Fitting an antibody to a charged face of an ArsR/SmtB regulator

A surface that mixes charged side chains with small nonpolar patches poses a chemical problem. A binder must strip water from it, and every polar group it buries needs a new partner. The target here, a metalloregulator ArsR/SmtB family transcription factor from Micrococcales, presented such a surface to an antibody Fv. Every structure and binding outcome below was computed, and none was measured.

Target sequence: MREDLEPAAELFKVLSSASRLRLLRELERERSTVGSLAERTGLSQPLVSQHLRTLRSAGLVAVERIGREAHYSVADTHVTRIVDDAVRHALEG

Starting heavy (VH) and light (VL) chains: VH: QVQLVQSGAEVKKPGSSVKVSCKASGYTLALRSINWVRQAPGQGLEWIGQIFLWNGRTNYNAKFQGRVTITVDKSTTTAYMELSSLRSEDTAVYFCAGKLNNDNGNLLDYWGQGTTVTVSS VL: DIQMTQSPSSLSASVGDRVTITCKASQDVRDELAWYQQKPGKAPKFLIYYADRLAWGVPDRFSGSGSGTDFTLTISSLQPEDFATYFCQQILYFPLTFGQGTKLEIK

Numbering runs sequentially along each chain. Antibody residues are marked heavy or light, and unmarked residues belong to the target. Initially the light chain faced R53, R56 and the strand from V63 to R65, while the heavy chain covered E6, L11, A58 to L60 and D76. Each mutant was made from, and compared with, the best design so far, called the baseline.

The first mutant was heavy L29N/light Y50R. The leucine had rested against E6 and the tyrosine against R53. Predicted affinity decreased sharply, and no reliable bound structure emerged. An arginine facing R53 might have been repelled, but the effects of the two mutations could not be separated.

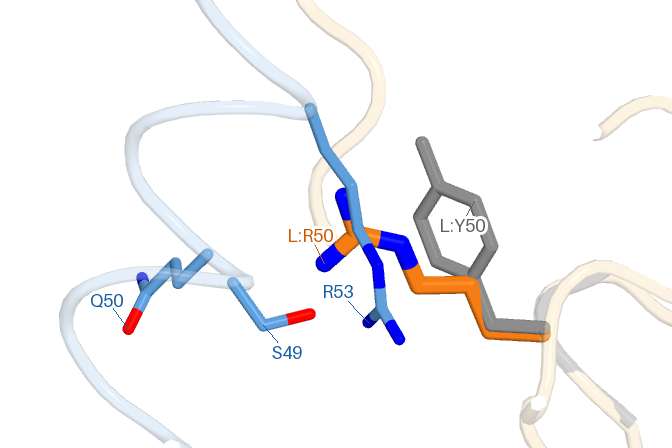
Light Y50R overlaid on the earlier pose near S49, Q50 and R53, with the old side chain gray, the new one orange and target residues blue. In every panel, a dashed line is a polar contact in that particular model; the text follows the consensus of the predictions, so the two can differ.

Heavy F52Y added a hydroxyl to a CDR-H2 ring that lay over A58 and G59. Predicted affinity was essentially unchanged. The tyrosine kept these contacts, suggesting that the ring mattered more than its tip. Elsewhere, heavy R32 reached S57 and light Y93 lost its hydrogen bond.

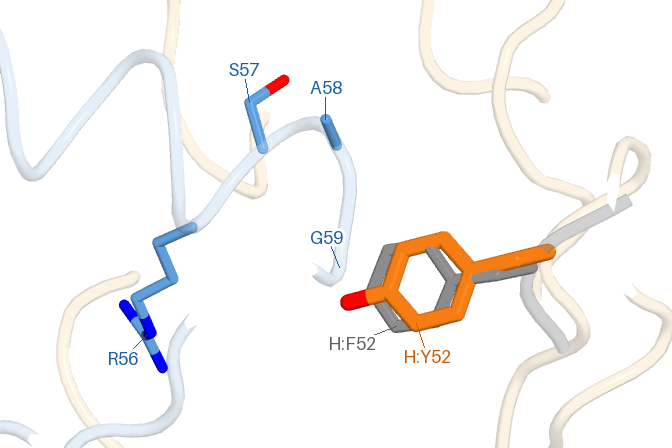
Heavy F52Y beside R56, S57, A58 and G59.

Light Y93W enlarged a CDR-L3 residue that touched V63, E64, R65 and A70 and hydrogen-bonded to the A70 backbone. The mutant was predicted to bind far more weakly and could not be placed with confidence. Tryptophan is broader and lacks the hydroxyl, so it probably fitted this niche poorly.

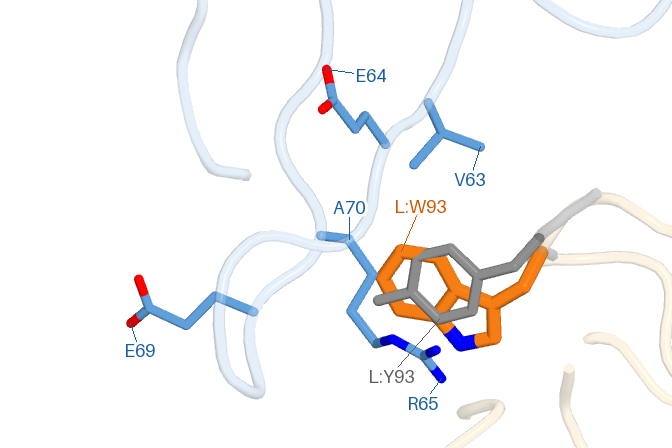
Light Y93W among V63, E64, R65, E69 and A70.

Heavy D103N removed a charge from a CDR-H3 position with no steady target contact. The modelled interaction stayed about as strong. The asparagine touched T54, heavy R32 met A58, and heavy N101 hydrogen-bonded to E10, but these additions brought no evident benefit, and the mutation was not kept.

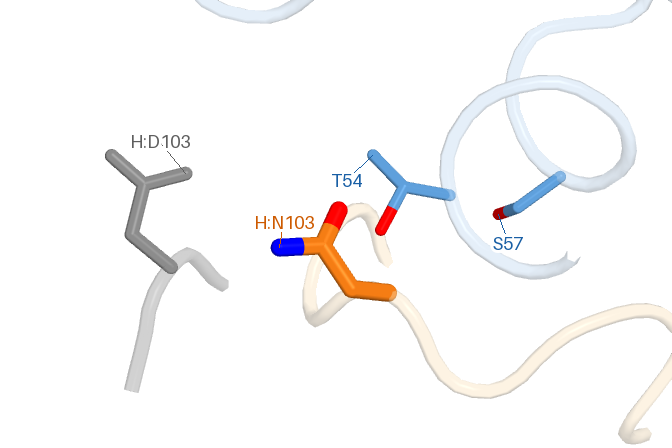
Heavy D103N near T54 and S57, with the old binder overlaid on the new pose.

Heavy S33M lengthened a CDR-H1 side chain that had no consistent partner on the target. Predicted affinity increased, and this mutant became the baseline. The methionine had no steady contact either, and light E32 lost its salt bridge to R56, so the contacts did not explain the gain. Better support for the binding loops was one possibility.

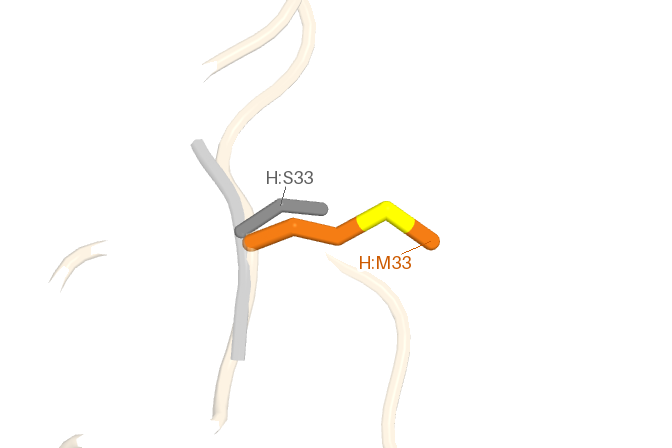
Heavy S33M, with no target residue close enough to draw.

Light Y93R put a flexible cation in place of the ring lying against V63, E64, R65 and A70. This was predicted to weaken binding greatly, and the model found no convincing complex. As with tryptophan, the likely cause was loss of the tyrosine's particular fit, perhaps compounded here by repulsion from R65.

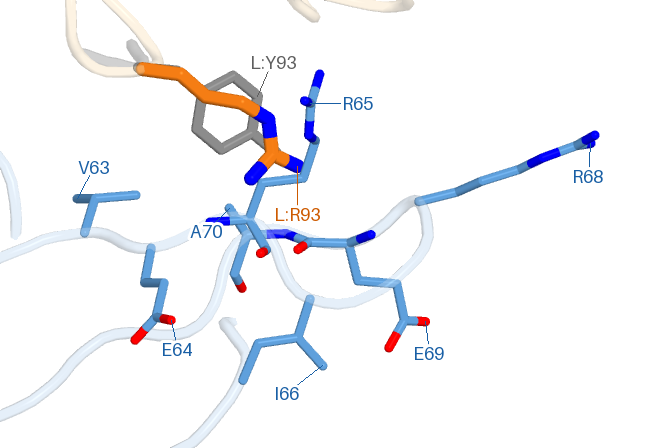
Light Y93R overlaid on the earlier pose, near V63 to I66 and R68 to A70.

Light I91Y changed a CDR-L3 residue whose backbone hydrogen-bonded to R56. Predicted affinity was much lower. The hydrogen bond survived, leaving the drop unexplained by the contacts, although the larger ring may have crowded neighbouring loops.

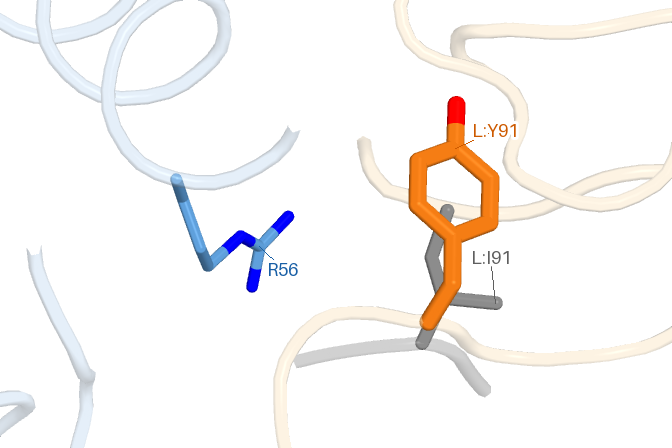
Light I91Y next to R56.

Heavy L29P replaced a leucine that touched E10 in the current baseline. The mutant was predicted to bind about as tightly as before and was not adopted. Proline contacted E6 instead, which suggested that this position did not depend on leucine's exact shape.

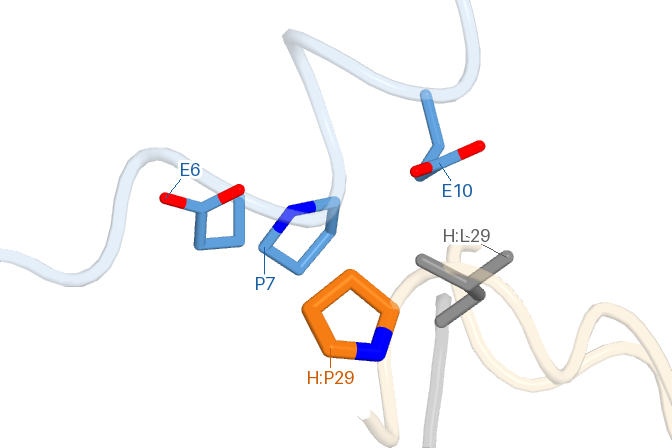
Heavy L29P near E6, P7 and E10.

Light Y50W enlarged the CDR-L2 ring that lay against R53. Predicted affinity hardly moved, and the baseline stood. Tryptophan kept the contact, plausibly because either aromatic face can lie along an arginine side chain.

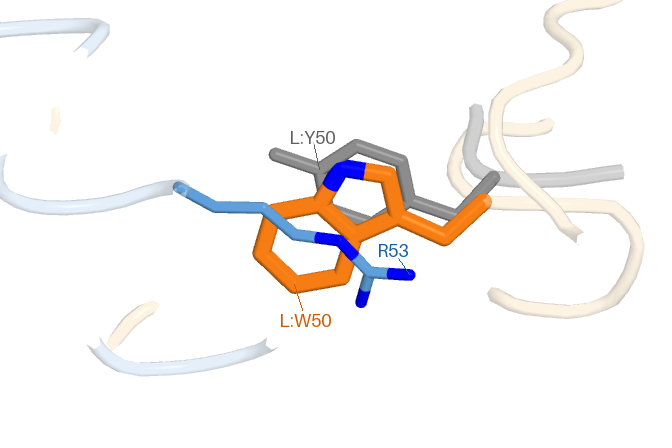
Light Y50W beside R53.

Heavy L31D introduced an acid in CDR-H1, where the leucine made no steady target contact. The modelled interaction got much weaker, with no dependable binding arrangement. A carboxylate near E10 and the nonpolar L11 and V14 might have suffered both repulsion and loss of water.

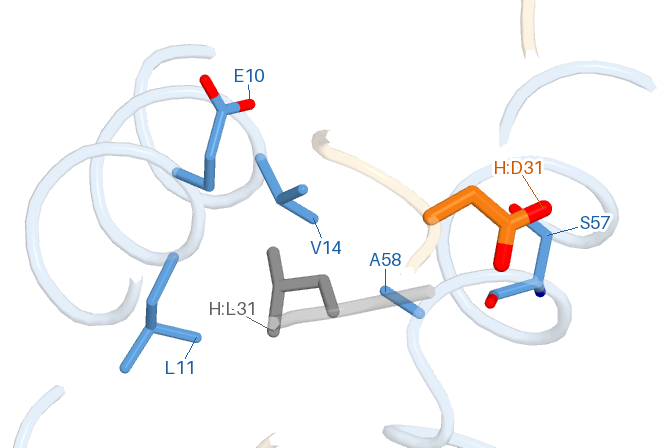
Heavy L31D overlaid on the earlier pose near E10, L11, V14, S57 and A58.

Light Y50E/Y93K exchanged two rings for charges, the first at R53 and the second at V63, E64, R65 and A70. Predicted affinity fell steeply, and the pose became uncertain. Opposite charges on R53 and E64 evidently offered no rescue. The loss matched the other light Y93 mutants, though neither mutation was tested alone.

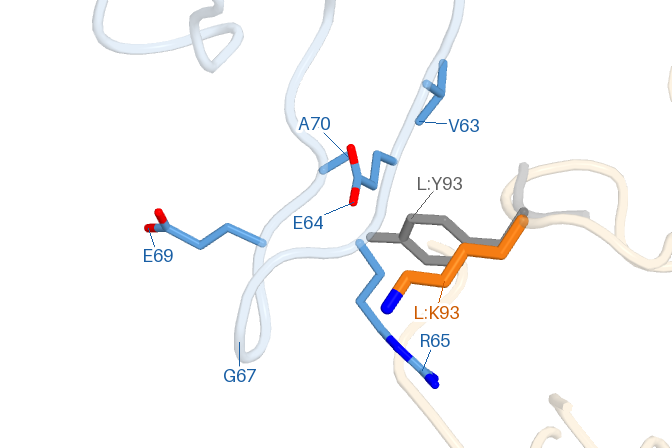
Light Y93K overlaid on the earlier pose near V63, E64, R65, G67, E69 and A70.

Heavy L31R placed a positive charge at the CDR-H1 leucine that lacked a steady contact. The mutant was predicted to bind more weakly. Yet the arginine reached P7, E10 and L11 and hydrogen-bonded to the A58 backbone. Since both charges had fared worse than leucine, this partly nonpolar setting probably penalized charge by more than new contacts could repay.

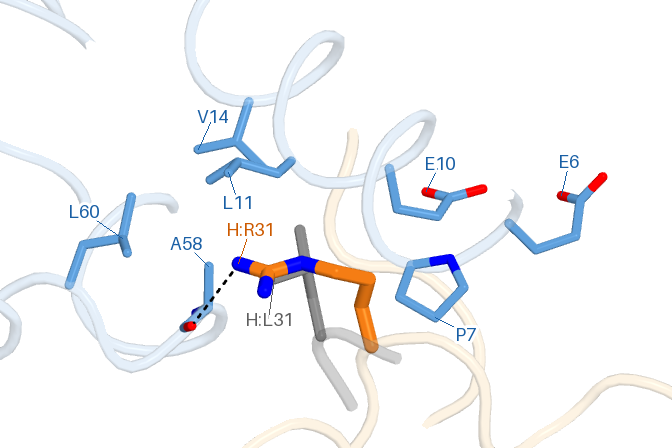
Heavy L31R among E6, P7, E10, L11, V14, A58 and L60.

Heavy W54I shrank a CDR-H2 residue that touched L11 and L60 and hydrogen-bonded to the A58 backbone. The change was predicted to strengthen binding, and it joined heavy S33M in the baseline. Isoleucine gave up the hydrogen bond and nestled against E10, L11 and A58. Heavy M33 now reached S57, heavy N55 hydrogen-bonded to the G59 backbone, and framework heavy K74 touched P7, while light Y93 left V63. The smaller side chain may have let the heavy chain settle closer.

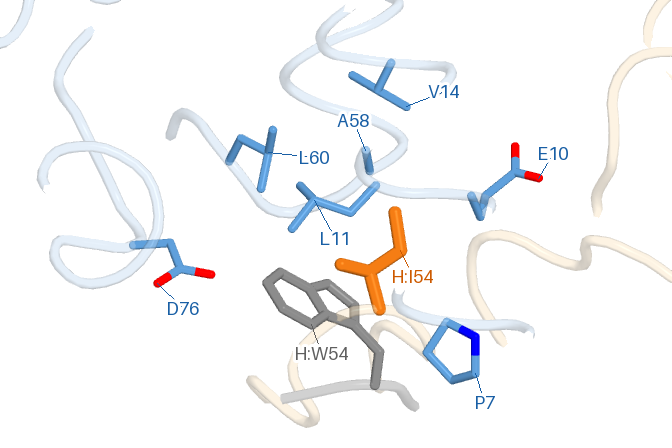
Heavy W54I among P7, E10, L11, V14, A58, L60 and D76.

Heavy D103F put an aromatic ring where the aspartate had no lasting contact. Predicted affinity decreased. Phenylalanine found no partner either, so the contacts gave no explanation. Because asparagine had been tolerated, this position may simply have preferred a small polar residue.

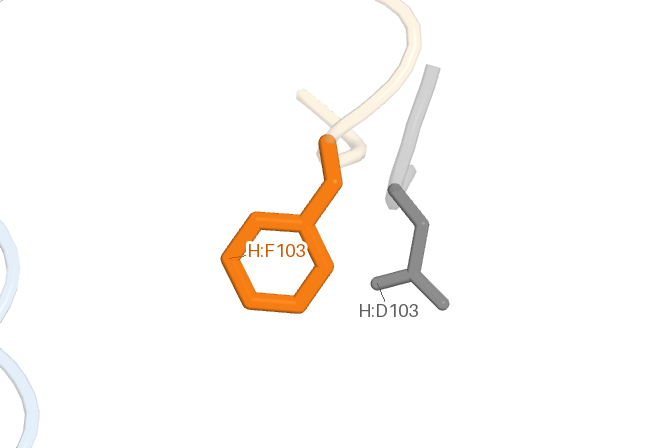
Heavy D103F, with no target residue within drawing range.

Heavy R57K altered a CDR-H2 arginine that hydrogen-bonded to the G59 backbone and touched A75. Predicted affinity was about the same, and the arginine stayed. Lysine traded those contacts for one with D76, so either positive side chain appeared to suit this acidic neighbourhood.

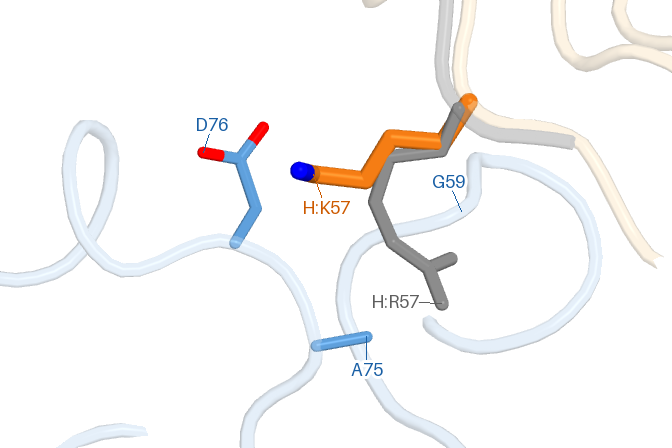
Heavy R57K near G59, A75 and D76.

Light E32Q neutralized a CDR-L1 glutamate that formed a salt bridge with R53. The mutant was predicted to bind much more weakly, and no trustworthy complex was obtained. Glutamine nearly matches glutamate in size and shape, which pointed to the negative charge as the important feature.

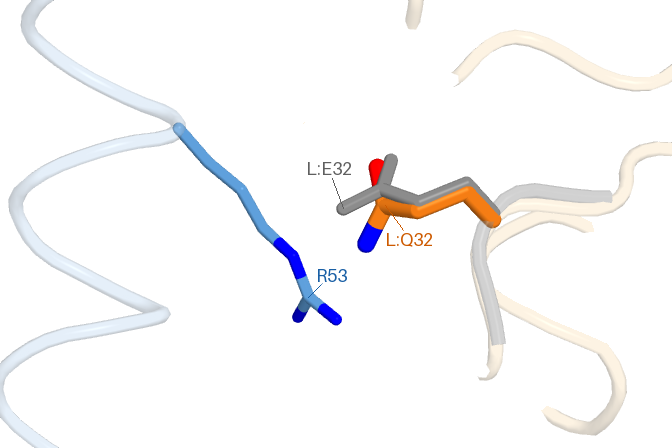
Light E32Q overlaid on the earlier pose beside R53.

Heavy K99N/N106P changed two CDR-H3 residues, neither in steady contact with the target. The modelled interaction got stronger, and both were kept. The proline lay against R53, R56 and S57, while the asparagine only grazed S57. Heavy N101 hydrogen-bonded to E10, light E32 regained R56, and light Y93 returned to V63. In exchange, heavy M33 left S57 and the light L92 backbone lost a hydrogen bond to R56. Proline may have stiffened the loop, and removing lysine may have eased approach to the arginines, but neither mutation could be credited alone.

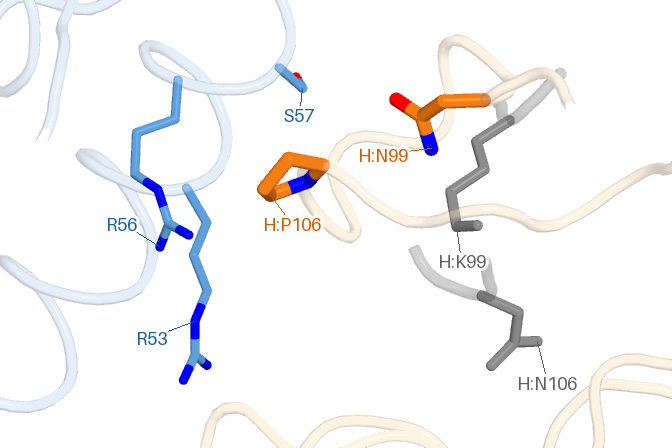
Heavy K99N/N106P near R53, R56 and S57, with the old binder overlaid on the new pose.

This mutant was the best overall, carrying heavy S33M/W54I/K99N/N106P and the original light chain. Its predicted affinity was far higher than at the start, and its interface was modelled with confidence.

Final sequences: VH: QVQLVQSGAEVKKPGSSVKVSCKASGYTLALRMINWVRQAPGQGLEWIGQIFLINGRTNYNAKFQGRVTITVDKSTTTAYMELSSLRSEDTAVYFCAGNLNNDNGPLLDYWGQGTTVTVSS VL: DIQMTQSPSSLSASVGDRVTITCKASQDVRDELAWYQQKPGKAPKFLIYYADRLAWGVPDRFSGSGSGTDFTLTISSLQPEDFATYFCQQILYFPLTFGQGTKLEIK

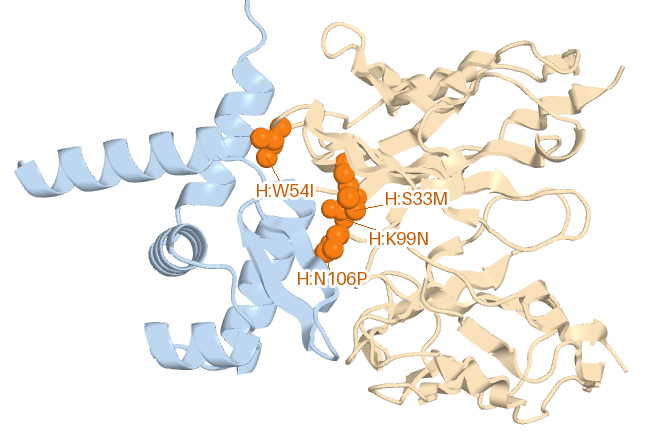
The final complex, with the target pale blue, the binder pale orange and the mutated side chains as orange spheres.

On the light chain, the predictions favored an acid at position 32 facing R53 and R56, and tyrosine specifically at 93, against V63 to R65 and A70. Position 50 accepted tyrosine or tryptophan against R53, while 91 preferred isoleucine to tyrosine. On the heavy chain, they favored a compact hydrophobe at 54 against L11 and A58, a ring at 52 over A58 and G59, and either arginine or lysine at 57 near D76. They also favored methionine at heavy 33 and the pairing of heavy N99 with heavy P106 beside R53, R56 and S57. The changes to avoid, by these predictions, were neutralizing light E32, replacing light Y93, charging heavy L31, and introducing the bulky rings tested at light 91 and heavy 103.